User: The target is a peptidyl-prolyl cis-trans isomerase from Acereae, and the binder is a nanobody.
Target sequence: MGKTSEKVQGSENIEEKTSEKVNPRVFFDLNIGGHPTGRLVIELFVDTTPIIAENFQALCTSEKGIGRNRMPLHYKGTIFHRMIPSSAFIGGDLTDFNGLGGESIYGDSFADENFVNKHTGPGILSMANTGPDFNDSQFLISNAKNEWLDGTNVVFGQVIEGFDVMKAVEKVGSISSLTSKPVMVANCGQLS
Starting nanobody sequence: QVQLQESGGGLVQAGGSLRLSCAASGSITSDNNFGWYRQAPGKEREFVAGILSNGKSHYADSVKGRFTISRDNAKNTVYLQMNSLKPEDTAVYYCAVARPGRGLIYLLLPDDYKYWGQGTQVTVSS

Backbone model:
Amino acid sequence: MGKTSEKVQGSENIEEKTSEKVNPRVFFDLNIGGHPTGRLVIELFVDTTPIIAENFQALCTSEKGIGRNRMPLHYKGTIFHRMIPSSAFIGGDLTDFNGLGGESIYGDSFADENFVNKHTGPGILSMANTGPDFNDSQFLISNAKNEWLDGTNVVFGQVIEGFDVMKAVEKVGSISSLTSKPVMVANCGQLS
Amino acid sequence: QVQLQESGGGLVQAGGSLRLSCAASGSITSDNNFGWYRQAPGKEREFVAGILSNGKSHYADSVKGRFTISRDNAKNTVYLQMNSLKPEDTAVYYCAVARPGRGLIYLLLPDDYKYWGQGTQVTVSS
Repeated sequence: MGKTSEKVQGSENIEEKTSEKVNPRVFFDLNIGGHPTGRLVIELFVDTTPIIAENFQALCTSEKGIGRNRMPLHYKGTIFHRMIPSSAFIGGDLTDFNGLGGESIYGDSFADENFVNKHTGPGILSMANTGPDFNDSQFLISNAKNEWLDGTNVVFGQVIEGFDVMKAVEKVGSISSLTSKPVMVANCGQLS
Repeated sequence: QVQLQESGGGLVQAGGSLRLSCAASGSITSDNNFGWYRQAPGKEREFVAGILSNGKSHYADSVKGRFTISRDNAKNTVYLQMNSLKPEDTAVYYCAVARPGRGLIYLLLPDDYKYWGQGTQVTVSS
């Protein structure tokens, strides 16, 4: 008699708890100056930004194949084309590899999903859009608290492992917009 | 062909205000992004403020709350309103037009700018 209510109760509670624990994790293996340097592990906020998170996740796995620009929809082989010490690292140009290009899994670009998440400190990932509602594949990783980007760049994830790798990347950055050594995504994919 | 003409500099007492203007001519349009930089004697040129074509702006921490960047697209002019001036604000102030880039984060470095004005001197006496 009492087990019937527990069965219905257990089913709903299990599903809610399980969904709350399932933000995916992706990785970048980075080379600096051609040398393996380490791995970034990135949590994607599917719970708050599912559309952007799906884009980033699929670009890590290459599951969408070749895009409209006849380039792989895949972060592997891309570089961090702009690395600003004490500010951010910008990458994800998978069409031109220089900051002039990019493409999303949804087409050339897509809208700002929301601005719920904020630039709270080092390790925050947000889209590197050129203006409102114009997102592609380019992203930035904050290496400072960049609250002045709140409301303009959609936050969709965070680095959870590899802050020592981020420090190594910062050391090869420049006070100019150019980098002193290339930083490349040598491999990427999904962990969970 | 692009020219940038700064004006409004001068001598002011600490606590005072100045308004700098930057008139842009040539191929500069309302789509261009702008910045203000300053250089004190013996120091590197430093970012002061930047503004996007849509009016969104960002400030160096040292001037936040005291300086305001603005633009008048009809006059093709960018302004820097400087309030509560300190002796440490003494510098040559430069207006600059940014290279194409992706938002405010592309306004932070001198290499982000293609054209520079000649500068205007601001001197804040104690």
Where on the target does this nanobody sit, and what holds it there?

Reply: Residues are numbered straight along each chain, not by an antibody scheme. The site combines strand residues such as Arg82, Ile84 and Ile90, a short helix carrying Trp148, and loops around Ala128 to Thr130 and Thr152. In the starting model, CDR3 does most of the work. The binder's Arg102 reaches the 128-130 loop and pairs with the target's Asp136, Ile105 packs on Ile84 and Trp148, Tyr106 hydrogen-bonds to His81, and Asp112 forms a salt bridge with Arg82. From CDR2, Lys56 packs on Thr152 and His58 on Trp148. The structures are models, and each outcome below is a computed shift in binding that no experiment has tested.

User: What does the mutant R102G/I105P/P110G do, with all three mutations in CDR3?

Reply: It is predicted to diminish binding greatly, so the starting design remains the parent sequence. Before the change, Arg102 has its salt bridge with Asp136 and hydrogen bonds to the backbone of Gly101 and Ala128, while Ile105 packs on Ile84 and Trp148. Pro110 has no steady contact. In the mutant, none of the three positions is placed confidently. Glycine has no side chain to replace arginine's charge and reach, which may be part of the problem, but the three mutations can't be separated.

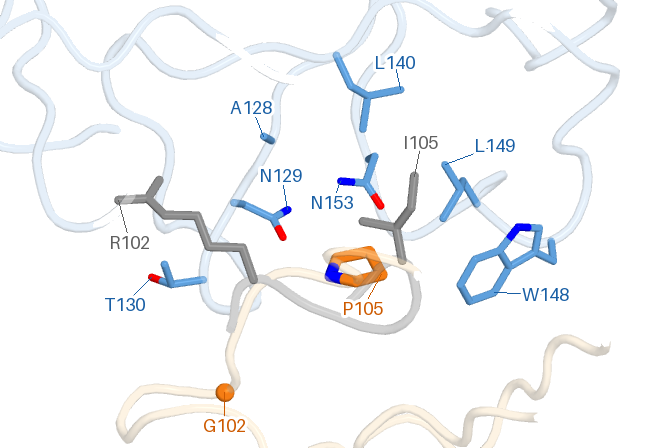
I105P and R102G near the target's Ala128, Asn129, Thr130 and Trp148, with the old side chains in gray, the new ones in orange and the target's residues in blue. Throughout, dashed lines are the polar contacts of just the one model drawn; the text counts only contacts that most of the models share.

User: And L104V/D112E, again in CDR3?

Reply: Predicted affinity rises, and this mutant becomes the parent sequence. Residue 104 moves its packing from Trp148 to Thr152. Glu112 keeps the salt bridge with Arg82 and also packs against it, as might be expected when one acid replaces another. Elsewhere, Lys56 gains a hydrogen bond to the backbone of Asp150 and Ile105 packs on Leu140, but Arg102 loses its hydrogen bonds to the 101 and 128 backbone and now lies near Arg82, a like charge. The gain belongs to the pair, since neither mutation is tested alone.

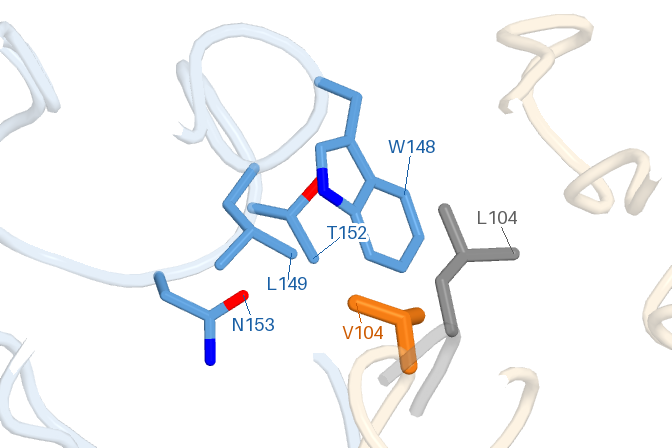
L104V beside the target's Trp148, Leu149, Thr152 and Asn153.

User: With Val104 now in place, what about V104F/D111F?

Reply: This one is predicted to diminish binding, and the parent sequence stays. Phe104 trades Thr152 for Trp148 and Leu149, so it does find greasy partners. At 111, though, the parent's aspartate forms a salt bridge with Arg82, and phenylalanine can only pack on that arginine. Losing a negative charge there probably hurts, although the two mutations came together.

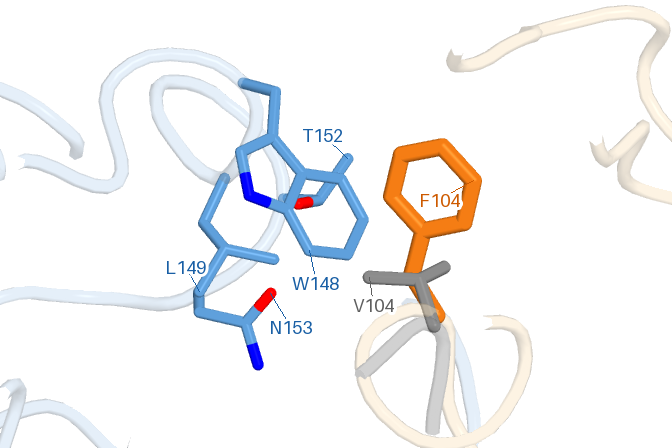
V104F beside the target's Trp148, Leu149, Thr152 and Asn153.

User: What if the acid at 111 is kept, as in R102N/V104L/D111E?

Reply: Predicted affinity falls sharply, so nothing is carried forward. Glu111 holds the salt bridge with Arg82 and adds a hydrogen bond to Ser177, and Leu104 packs on Trp148 and Leu149. Arg102, however, had a hydrogen bond to the backbone of Gly99, while Asn102 makes only slight contact with Thr130. Tyr106 also loses its hydrogen bond to His81. Asparagine is shorter and uncharged, which may explain the lost reach, but the blame can't be assigned to one mutation.

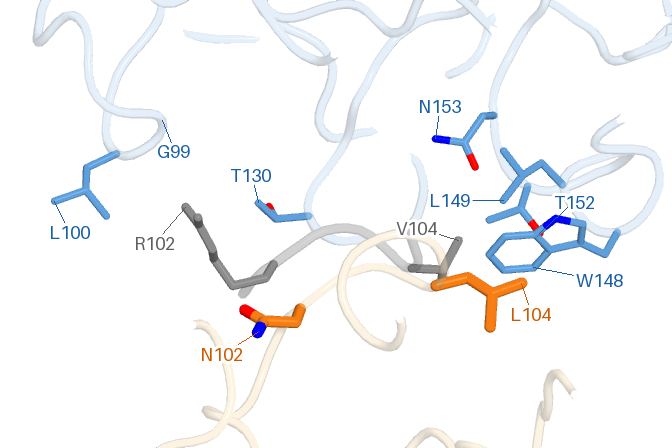
V104L and R102N near the target's Gly99, Thr130, Trp148 and Leu149.

User: Turning partly to CDR2, how does S57T/H58R/G101T fare?

Reply: Badly: the mutant is predicted to diminish binding by a large margin, and the parent sequence is unchanged. Yet the contacts hardly move. Residue 57 still grazes Trp148, residue 58 still packs on it as arginine, and residue 101 in CDR3 still lightly meets Thr130. The one listed loss is Leu109's packing on Ile175. These contacts don't account for so large a drop, and the three mutations aren't separated.

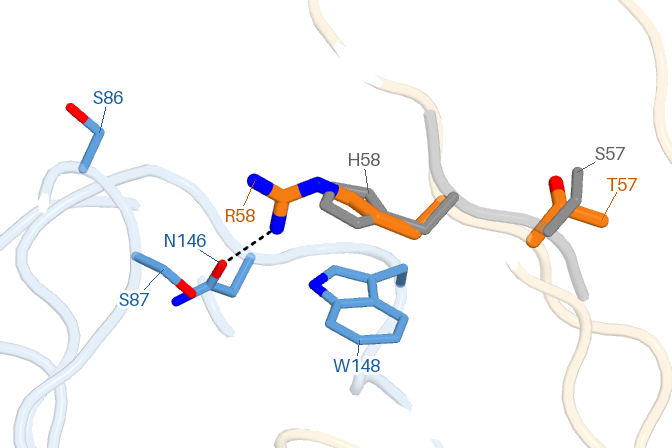
H58R and S57T near the target's Ser86, Ser87, Asn146 and Trp148.

User: What about a single CDR3 mutation, G103T?

Reply: G103T is predicted to boost binding, and it joins the parent sequence. Gly103 only brushes Asn129 and Thr130. Thr103 packs on Ala128 and hydrogen-bonds both to the backbone of Asn129 and to Asn153. A small side chain with a hydroxyl plausibly suits this polar loop. Other contacts shift too: Asn54 gains a hydrogen bond to Thr152, and Lys56 exchanges its bond to the Asp150 backbone for packing on Trp148.

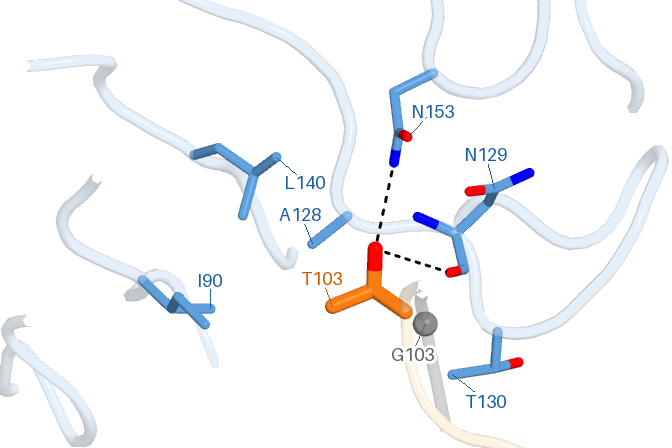
G103T beside the target's Ala128, Asn129, Thr130 and Asn153.

User: On that new parent sequence, what does R102N/L109Q do?

Reply: Predicted affinity drops steeply, and the mutant is set aside. In the parent, Arg102 lightly touches Gly99, Leu100, Asn129 and Thr130, and Leu109 packs on Arg82, Ile84 and Ile175. The model places neither replacement with confidence. Glutamine is polar where leucine met two isoleucines, a likely mismatch, but the asparagine may contribute as well.

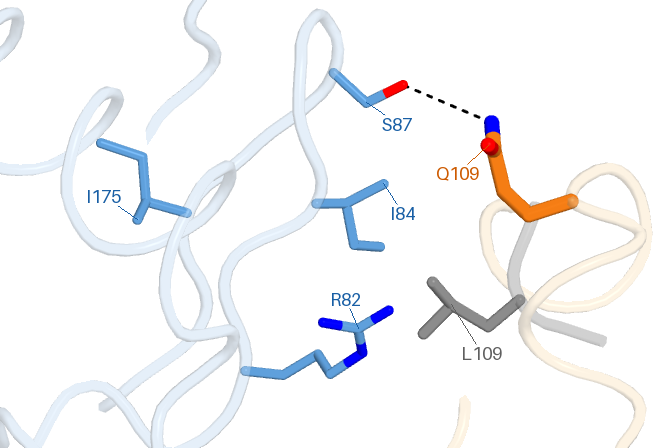
L109Q near the target's Arg82, Ile84, Ser87 and Ile175.

User: And D111L, on its own?

Reply: The predicted loss is large, and the parent sequence keeps Asp111. That aspartate has a salt bridge with Arg82 and both hydrogen bonds and packing with Ser177. The modelled Leu111 has no reliable placement. Leucine cannot pair with a positive charge, which probably matters here, and with a single mutation the effect can be traced to this position.

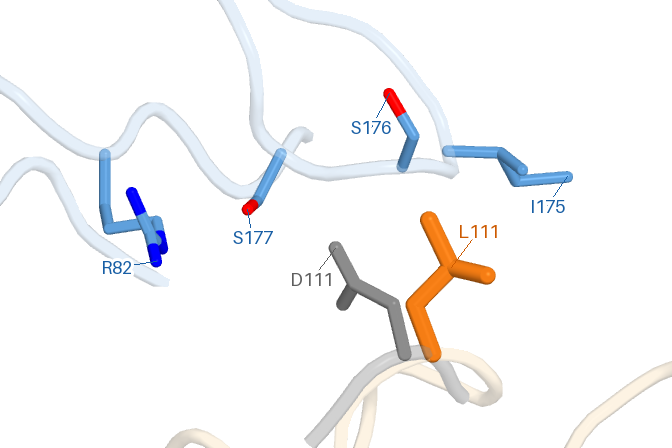
D111L near the target's Arg82, Ile175, Ser176 and Ser177.

User: How about G101H/T103I/L109Y?

Reply: Binding is predicted to weaken severely, so the parent sequence stands. Gly101 only grazes Thr130, but Thr103 and Leu109 both have real work, the first at Ala128, Asn129 and Asn153, the second at Arg82, Ile84 and Ile175. All three new residues lack a dependable position. Isoleucine has no hydroxyl to replace threonine's hydrogen bonds, a plausible part of the loss, though the trial cannot single it out.

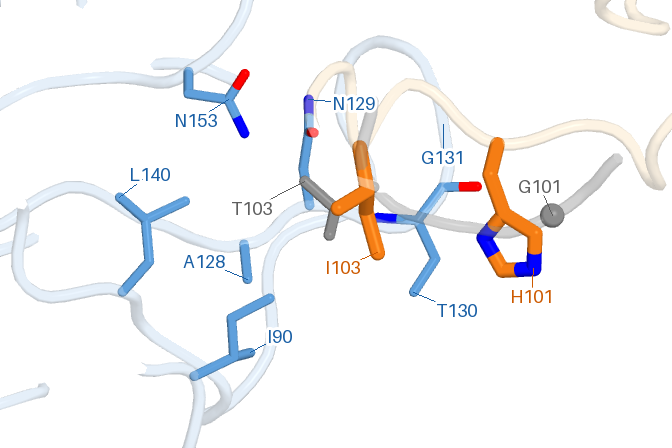
T103I and G101H near the target's Ala128, Asn129, Thr130 and Asn153.

User: What does L107M do?

Reply: Very little: predicted affinity is about the same, and the parent sequence keeps Leu107. Neither leucine nor methionine has a steady contact with the target here, which fits the flat result. Both are also uncharged and hydrophobic.

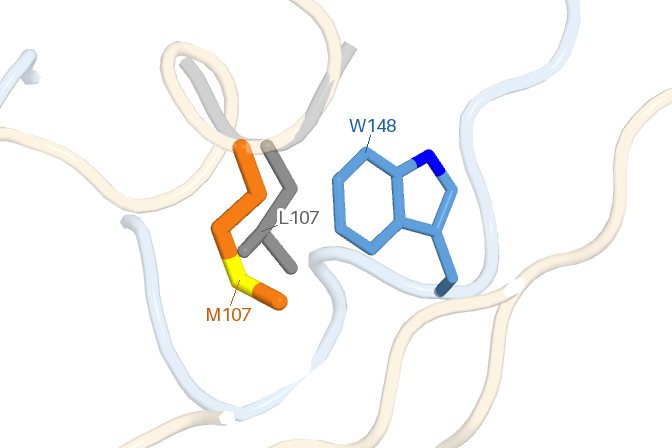
L107M, with the target's Trp148 drawn.

User: And P110L, also next to nothing on the target?

Reply: Here predicted affinity falls a long way, and Pro110 stays. Its only contact is a light touch on Ile175, which Leu110 loses. Meanwhile, CDR2 gives up Leu52 and Lys56 packing on Trp148 and the Asn54 hydrogen bond to Thr152. The proline may matter more for the binder's own loop than for direct contact, but the contacts alone don't show why.

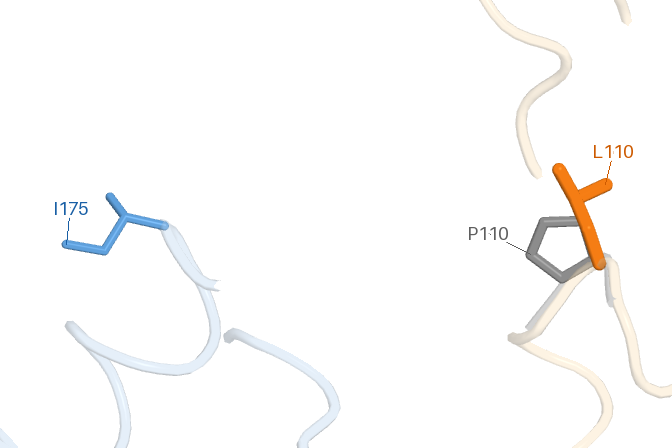
P110L near the target's Ile175.

User: What happens with K56H/I105S, one mutation in CDR2 and one in CDR3?

Reply: The mutant is predicted to diminish binding heavily and is not kept. Lys56 packs on Trp148 in the parent, and Ile105 on Ile84 and Ile90. Their replacements have no trustworthy position in the model. Serine is small and polar, so it probably serves the greasy patch poorly, but the histidine could share the blame.

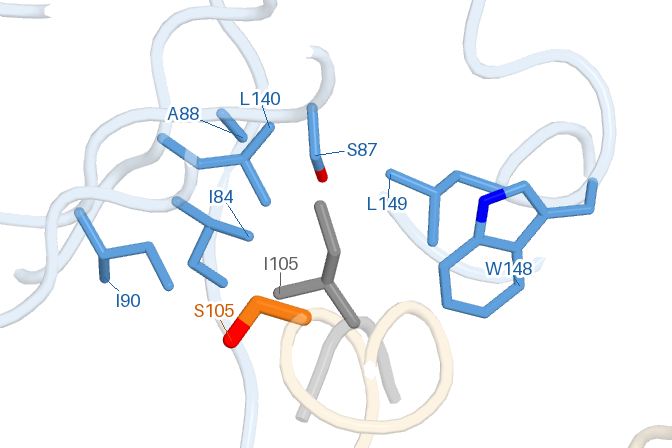
I105S near the target's Ile84, Ala88, Ile90 and Trp148.

User: Would a larger hydrophobic residue work at 109, as in L109F?

Reply: Not by this prediction: affinity falls far, and Leu109 remains. Phe109 still packs on Arg82 and Ile84, and it adds Ile90 and Ser177 while losing Ile175. But the CDR2 contacts of Leu52, Asn54 and Lys56 with Trp148 and Thr152 disappear. Phenylalanine's extra bulk may shift the binder enough to cost those contacts.

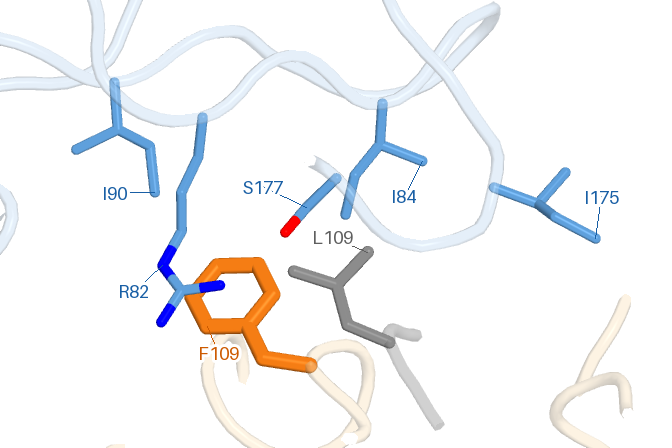
L109F near the target's Arg82, Ile84, Ile90, Ile175 and Ser177.

User: And L52I/L107M/K114D, which spans CDR2 and CDR3?

Reply: This mutant is predicted to boost binding, and all three mutations enter the parent sequence. The local contacts are modest. Ile52 lightly meets Trp148 and Thr152 where Leu52 packed on Trp148, Met107 grazes Trp148, and residue 114 has no steady contact either way. Leu108 gains packing on Ile84, while Arg102 again sits near Arg82. L107M alone changed little in the earlier parent, so the gain may lie with the others or the combination. The contacts don't settle it.

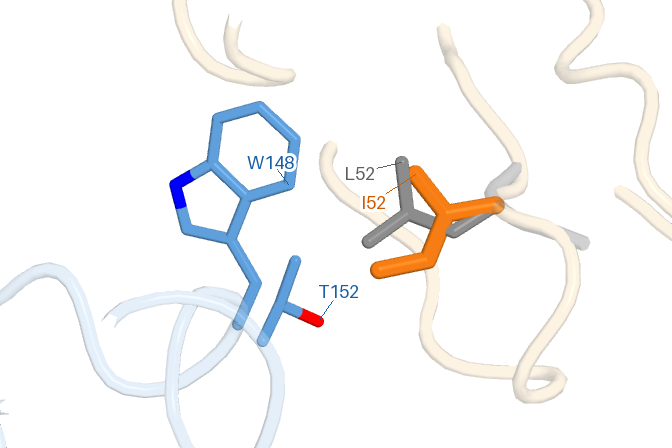
L52I near the target's Trp148 and Thr152.

User: Since Arg102 sits near a like charge, what does R102M do?

Reply: Predicted affinity falls sharply, and Arg102 stays. Despite that neighbor, the arginine hydrogen-bonds to the backbone of Gly99. Met102 loses this bond and only skims Thr130, and Leu108 loses its packing on Ile84. Methionine's side chain is uncharged and a poor substitute for arginine's hydrogen bonding, which probably outweighs any relief from repulsion.

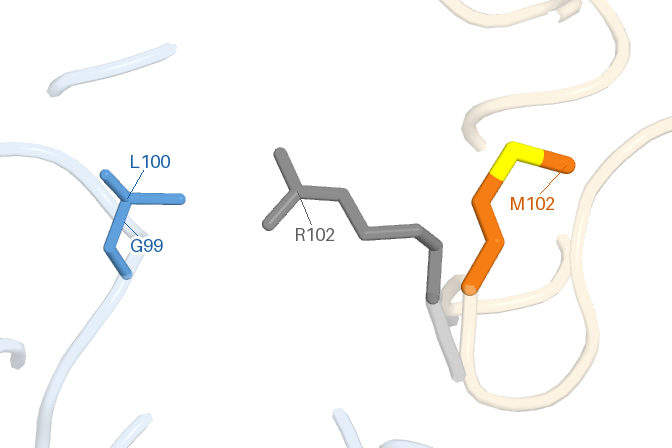
R102M near the target's Gly99 and Leu100.

User: So which design comes out best overall?

Reply: The L52I/L107M/K114D mutant, which also carries G103T and L104V/D112E. Its binding is predicted to be far stronger than the starting design's.
Best design: QVQLQESGGGLVQAGGSLRLSCAASGSITSDNNFGWYRQAPGKEREFVAGIISNGKSHYADSVKGRFTISRDNAKNTVYLQMNSLKPEDTAVYYCAVARPGRTVIYMLLPDEYDYWGQGTQVTVSS

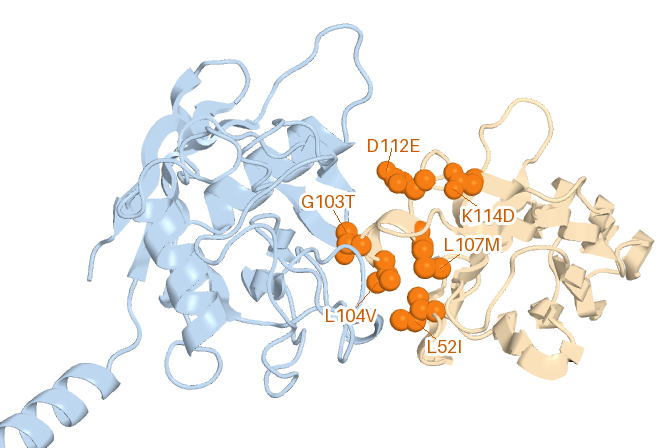
The whole modelled complex, with the target in pale blue, the binder in pale orange and the side chains that differ from the start as orange spheres.

User: What does this target want from a binder, then?

Reply: The predictions favor a CDR3 that matches three kinds of surface. Around the target's Arg82 they favor acids: Asp111 and Glu112 both form salt bridges there, and D111L alone is costly. Glutamate at 111 keeps the bridge, but was tried only within a losing group.

Against Ile84, Ile90 and Trp148, they favor fitted hydrophobic side chains. Leu109 is the clearest case, since even phenylalanine is predicted to do much worse, and glutamine and tyrosine appear only in losing groups. Ile105 fills the same patch, and proline and serine there also came in losing groups. Val104 sits by Thr152 in the best design. Larger residues at 104 reached Trp148 and Leu149, but never in a mutant that improved.

At the polar loops, Thr103 is favored over glycine for its hydrogen bonding, and Arg102 for its reach to Gly99. Every mutant lacking that arginine is predicted to do far worse, including R102M alone. Tyr106, bonded to His81, was never mutated, so its importance is only inferred.

In CDR2, Asn54, Lys56 and His58 support the interface at Thr152 and Trp148. Changes at 56 and 58 came only in losing groups, so caution is reasonable but not proven. Pro110 is best left alone, although its contacts don't say why, while position 107 tolerates leucine or methionine. Above all, the predictions advise against removing charge beside Arg82, putting polar side chains in the greasy patch, or adding bulk at 109.